# Side-chain edits in a minibinder against a PadR-family regulator

Target, a bacterial transcription regulator PadR N-terminal domain-containing protein: MRTAVLAVVADGPRHGYEIIQEITGRSGGQWKPSPGSVYPMLSQLEDEGLVRSEQTEGRRVVHLTEEGTRHVEEHRAELDAVWAPFAEDAEAAESDPATGLVTELGRLAAAARQVAEAGSEAQVASATEALTEARKALYRLLAE

Starting minibinder, 91 residues: SEAAAEAAAQARHIEELKKLKKALLEIYELREAFERQLERELRRLRREGAGDDDPEVRRIRFDLRHIDVAKDFDDDARRAAQDEIERRRRQ

Backbone model:
């Protein structure tokens, strides 16, 4: 878990939900961490000084610290190796349009969660409309 | 009055959160429809003799596991909306 979380954040800043999706995708679906396991791990890594959470453009994003970057460089081989057993499954998934859809819908649900918690009435209404339009568009495609 | 206007605004906010919950449930149901389609395809391939190492079988099983993850996110988002509804009702 810890190594996988660090490997994802090392590739670029991520929301907690994106970290979960990346671990699922890179592990070929064999590892499906929950928010209940990932968010405490992120808190632990932040306490160790390896990552930090920042509010950027209204979103909470996890970044490596300077110390975290040094740690990743020192453990690069270990971080790279965590995904090797799953590489064949991950390649197949990247070529599949359905996997891209699953990722985008996960991002959509995570954004809707943030709007539900902190959004104005108008923002909540806009999120509902966006979800409804996406669902209608996808059902039209399935009917073809 | 000011109190009445605030109560009306809270009621409207709660109604919008309920609509958001419904939209998220409908997304969950869409994912279940896609899941059922993939499960039918997997059964067909296996009846035709495809093993677990067949590329199409592996692709379908990968997609099914990812749909499971996405359904968990839908549930989490609906729970957050319900928690906010309950918080506002206590005011």

The site was largely helical, and the binder met it with two helices. Helix 1 laid Leu17, Leu20 and Leu24 against a nonpolar strip formed by the target's Ala116, Val124 and Leu131, flanked by salt bridges to target Glu121 and Arg135. Helix 2 crossed more polar ground, from the target's Glu88 and Asp96 to its Arg113.

Every effect reported here, like every structure, came from computational prediction rather than measurement. Each candidate was built on, and compared with, the best design so far, called the template.

## 1. R12K and E84V

With R12K and E84V together, predicted binding was weaker. Binder Arg12 had formed a salt bridge with target Glu121, while binder Glu84 only grazed the target's Ala116 and Glu117. Lysine keeps the charge but lacks arginine's broad hydrogen-bonding group, which may have mattered. However, the candidate could not be placed reliably, and neither edit was tested alone.

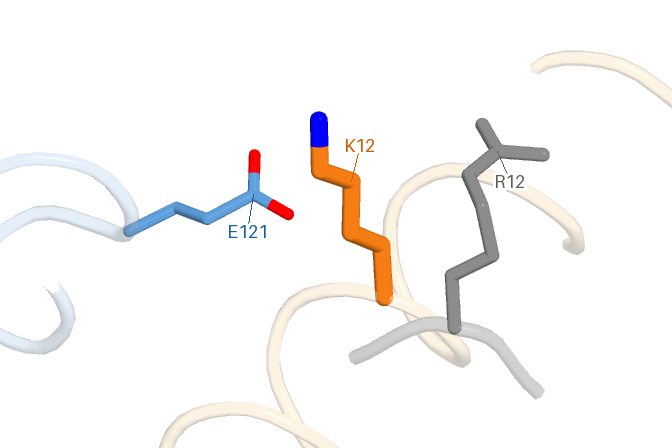
R12K near target Glu121, with the old side chain in gray, the new one in orange and the target in blue. Dashes in these pictures mark polar contacts in a single prediction; a bond that most other predictions lack is treated as absent in the text.

## 2. H13N

H13N was predicted to weaken binding greatly. In the template, this helix 1 histidine rested against the target's Ser120 and Glu121. A small amide probably could not cover that surface as the ring had, although the new pose was too uncertain to confirm this.

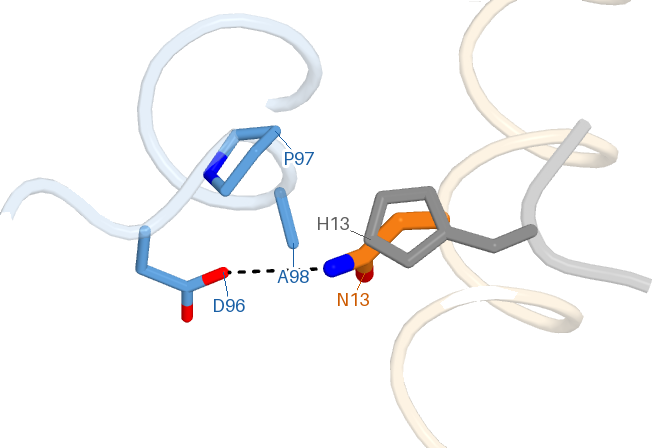
H13N with target Asp96, Pro97 and Ala98, the old binder superimposed on the new pose.

## 3. E16D

E16D underperformed badly in silico. Binder Glu16 had lain against the target's Val124 and Ala125, presumably through its methylene groups. No trustworthy pose emerged, but aspartate is a poorer helix former and holds its charge nearer the backbone, which could be costly beside nonpolar residues.

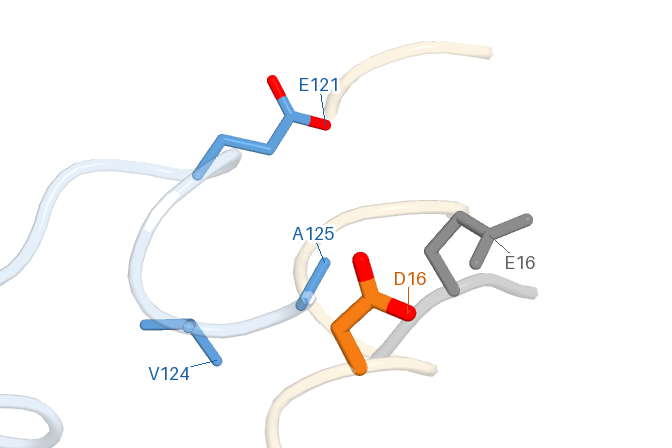
E16D beside target Glu121, Val124 and Ala125.

## 4. D72P

D72P left predicted binding about the same and was not kept. Neither side chain held a consistent target contact from this spot in helix 2. Elsewhere, contacts were traded: binder Ile67 gained target Val102, for example, while binder Asp76 lost its salt bridge to target Arg113. Proline usually strains a helix, so gains may have offset losses.

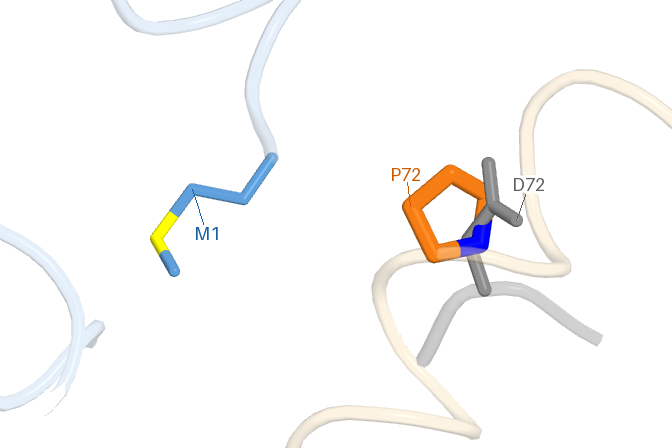
D72P with target Met1, the old binder overlaid on the new pose.

## 5. L24F

L24F was predicted to destabilize the complex. Binder Leu24 had sat against target Leu131 in the nonpolar strip. Phenylalanine is also hydrophobic, so its larger, rigid ring was the likelier problem, though there was no dependable pose in which to check the fit.

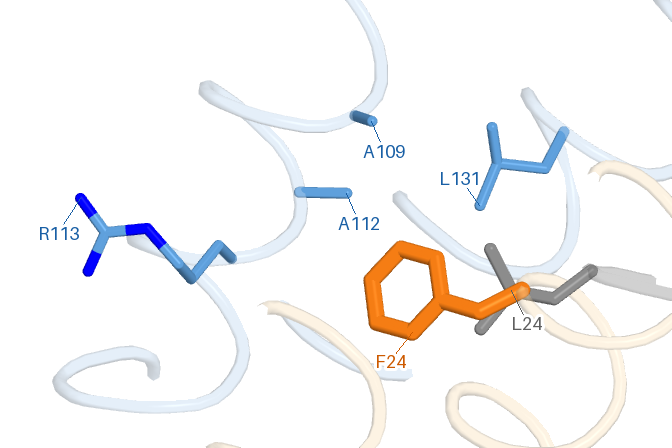
L24F among target Ala109, Ala112, Arg113 and Leu131.

## 6. L17W and L20W

Predicted binding was far weaker with L17W and L20W. Both helix 1 leucines had touched the target's Ala116 and Val124, and binder Leu20 also reached target Ala127 and Thr128. Two indole rings plausibly overfilled this close-fitting patch. The candidate had no reliable placement, and the loss could not be divided between the edits.

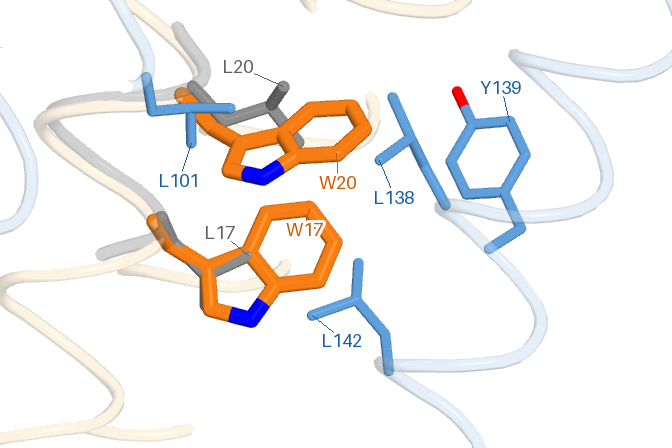
L17W and L20W with target Leu101, Leu138, Tyr139 and Leu142, the old binder superimposed on the new pose.

## 7. L30M

L30M was predicted to strengthen binding, and the candidate became the template. On helix 1, Leu30 had contacted the target's Arg135, Leu138 and Tyr139. Methionine kept those partners and added target Leu105. Its longer, unbranched chain apparently reached across a hydrophobic patch that leucine had only partly covered.

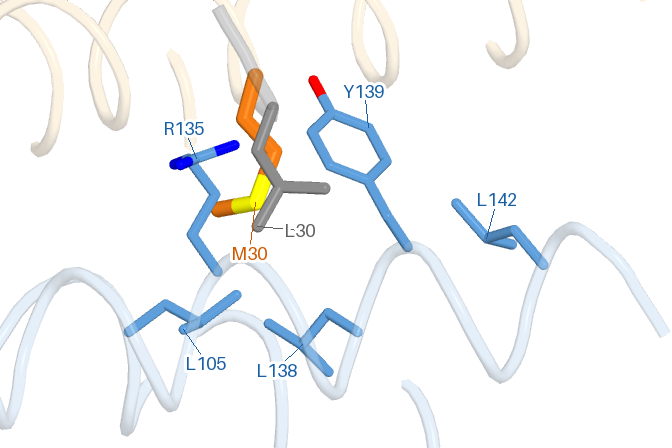
L30M among target Leu105, Arg135, Leu138, Tyr139 and Leu142.

## 8. E16A and R31L

The candidate carrying E16A and R31L outperformed the template in silico, and both edits were carried forward. Binder Ala16 retained target Val124 while giving up the glutamate's contacts with target Glu121 and Ala125. Binder Arg31 had leaned on target Leu105 and hydrogen-bonded to its backbone, whereas leucine merely brushed it.

Elsewhere, the binder's Phe34 and Ile67 picked up target Val102, and its His66 gained target Thr99. Alanine may have helped by favoring the helix and removing a negative charge near target Glu121, but neither edit was isolated.

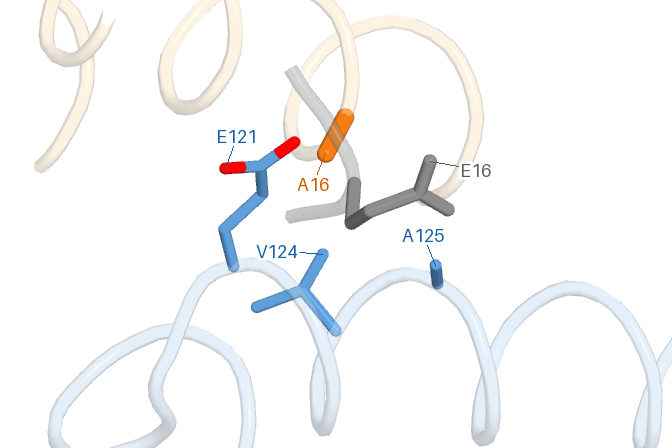
E16A beside target Glu121, Val124 and Ala125.

## 9. I27Q

I27Q made little difference to predicted binding, so the template stood. Binder Ile27 had lain against the target's Leu131 and Arg135. Glutamine instead met target Leu105 and hydrogen-bonded to its backbone, which seemed a roughly even exchange for the lost nonpolar contact.

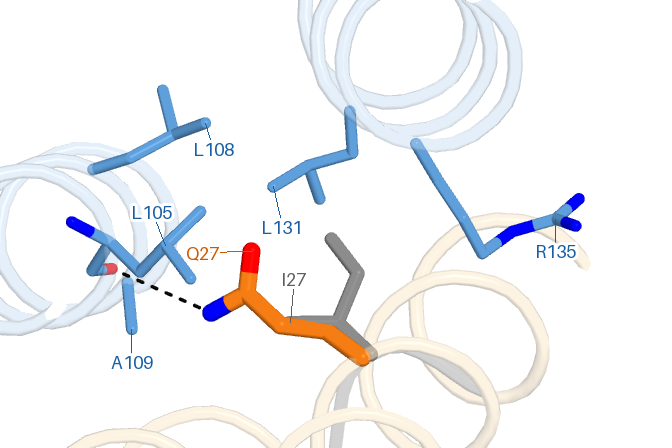
I27Q among target Leu105, Leu108, Ala109, Leu131 and Arg135.

## 10. F62R and H66Y

F62R with H66Y performed about as well as the template in silico and was not adopted. On helix 2, Phe62 had covered the target's Gly25, Gly28, Gly29, Ala93 and Thr99. Arginine replaced that packing with a salt bridge to target Asp96 and a hydrogen bond to target Thr99.

Binder Tyr66 kept the histidine's contacts with target Thr99 and Val102 but exchanged Thr24 for Ala84, and binder Phe73 lost target Ala110. The new polar bonds may simply have balanced the surface given up.

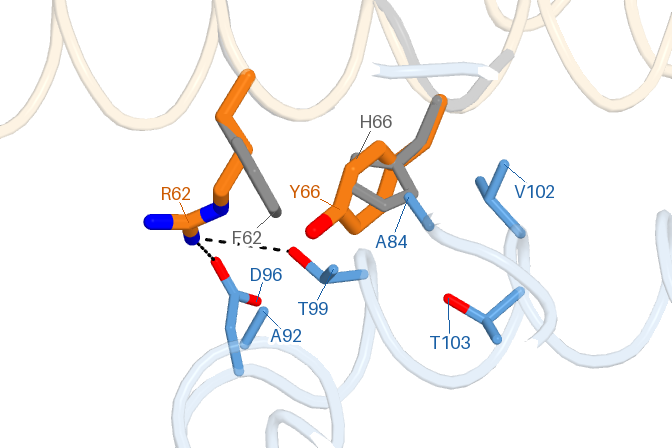
F62R and H66Y with target Ala84, Asp96, Thr99 and Val102, the old binder overlaid on the new pose.

## 11. F62H and D63I

Together, F62H and D63I were predicted to stabilize the complex, giving a new template. Binder His62 left the target's glycines, stayed against its Thr99 and hydrogen-bonded to its Glu88. Binder Asp63 had hydrogen-bonded to target Thr99 but sat close to the like charge of target Asp96; isoleucine instead rested on target Ala98.

Further along helix 2, His66 gained the target's Pro85 and Glu88, and Arg65 gained its Ala81, while Val69 lost target Lys32 and Phe73 lost target Ala110. Relief of charge repulsion and the new hydrogen bonds were both plausible causes, and the pairing left them inseparable.

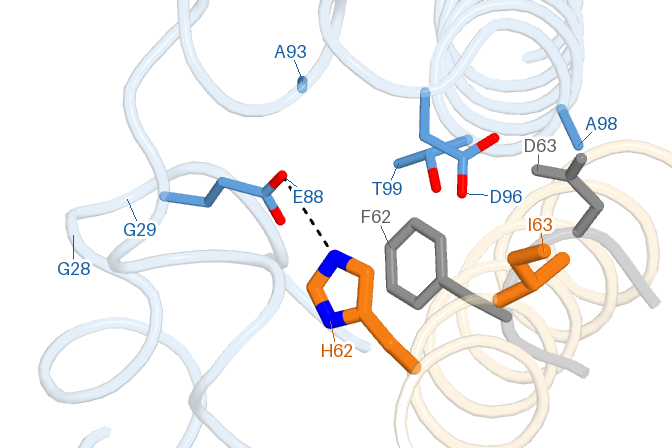
F62H and D63I with target Gly28, Gly29, Glu88, Asp96, Ala98 and Thr99.

## 12. M30I and A80N

M30I combined with A80N was predicted to impair binding. Binder Ile30 held the target's Arg135 and Tyr139 but lost its Leu105 and Leu138, as might be expected of a shorter, β-branched chain. On helix 2, residue 80 switched from target Glu117 to Arg113, while Asp76 stopped packing against that arginine and hydrogen-bonded to target Ser34. Reduced hydrophobic contact at position 30 offered a ready explanation, but A80N may have contributed.

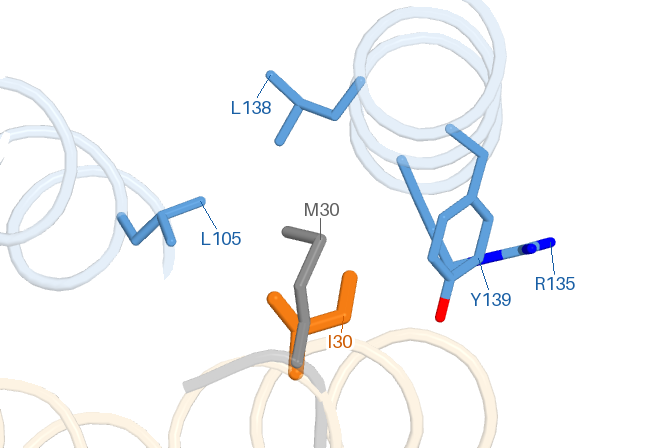
M30I among target Leu105, Arg135, Leu138 and Tyr139.

## 13. F34L

Predicted binding was essentially unchanged by F34L, which was not retained. In this template, Phe34 of helix 1 had no persistent target partner, and leucine only skimmed target Val102. The position seemed too peripheral for the swap to matter.

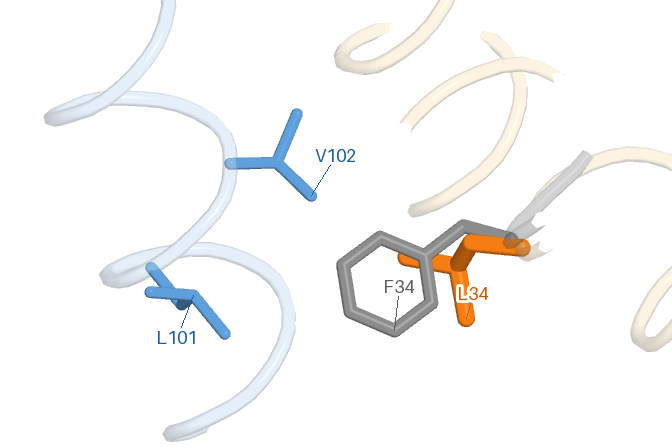
F34L near target Leu101 and Val102.

## 14. A77W

A77W was predicted to destabilize the complex severely. Ala77 of helix 2 had tucked its methyl group against target Arg113. There was probably no room for an indole at so close an approach, though the resulting pose was too doubtful to establish a clash.

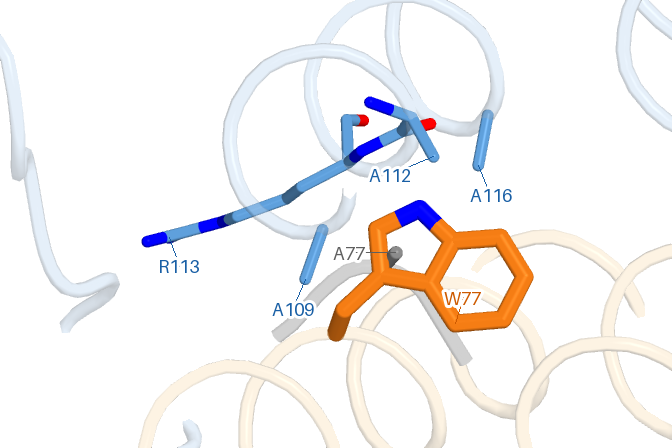
A77W among target Ala109, Ala112, Arg113 and Ala116.

## 15. I27A and V69M

The pair I27A and V69M underperformed in silico. Binder residue 27 traded target Arg135 for Leu105, while binder Met69 kept the valine's contacts with target Pro85 and Phe86 and added Thr103.

Despite some gains elsewhere, the binder's Ala23, Leu24 and Ile63 lost the target's Leu131, Ala112 and Ala98, respectively. Shrinking a side chain on one helix while enlarging one on the other may have shifted the binder's seating, with either edit possibly responsible.

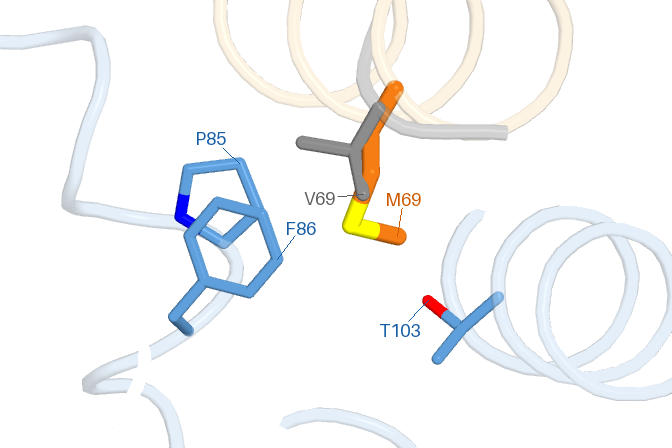
V69M beside target Pro85, Phe86 and Thr103.

## 16. F73K

F73K was predicted to weaken binding. On helix 2, Phe73 had nestled against the target's Trp31 and Gly106. Lysine kept the glycine contact and hydrogen-bonded to the backbone of target Gln30, but lost the tryptophan. The binder's His62 and His66 also lost their hydrogen bonds to target Glu88. The new polar contacts, including one from binder Asp76 to target Ser34, apparently did not compensate.

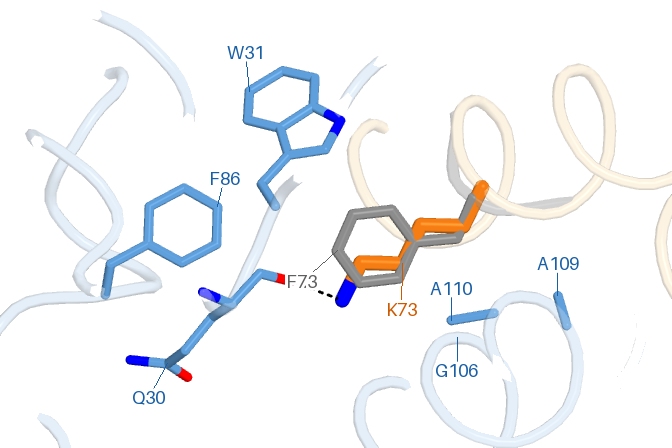
F73K among target Gln30, Trp31, Phe86 and Gly106.

## The resulting design and the target's preferences

The best design was candidate 11, carrying E16A, L30M, R31L, F62H and D63I. Its predicted binding was far stronger than that of the start, and its interface was modelled with confidence.

Final sequence: SEAAAEAAAQARHIEALKKLKKALLEIYEMLEAFERQLERELRRLRREGAGDDDPEVRRIRHILRHIDVAKDFDDDARRAAQDEIERRRRQ

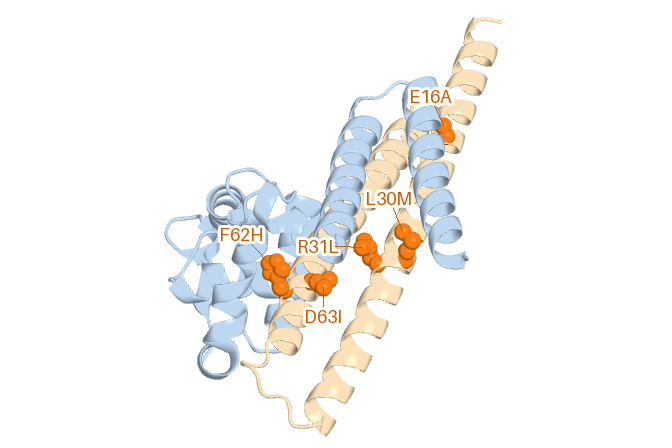
The final complex, with the target in pale blue, the binder in pale orange and side chains that differ from the start as orange spheres.

On helix 1, the predictions favored leucines at 17, 20 and 24 along the target's nonpolar strip, and a flexible methionine at 30 reaching target Leu105 and Leu138. Histidine suited position 13, and alanine was accommodated at 16. The binder's Arg12 and Glu26 flanked the strip with salt bridges to target Glu121 and Arg135.

On helix 2, the favored design offered hydrogen-bonding histidines at 62 and 66 to target Glu88, a nonpolar residue at 63 in place of an acid near target Asp96, an aromatic ring at 73 against target Trp31, and a small side chain at 77 against target Arg113.

The predictions argued against bulky aromatics at binder positions 24 and 77, or at 17 and 20 together, and against Asn13, Asp16 and Lys73. Positions 34 and 72 tolerated the replacements tried, as did position 27 when given glutamine.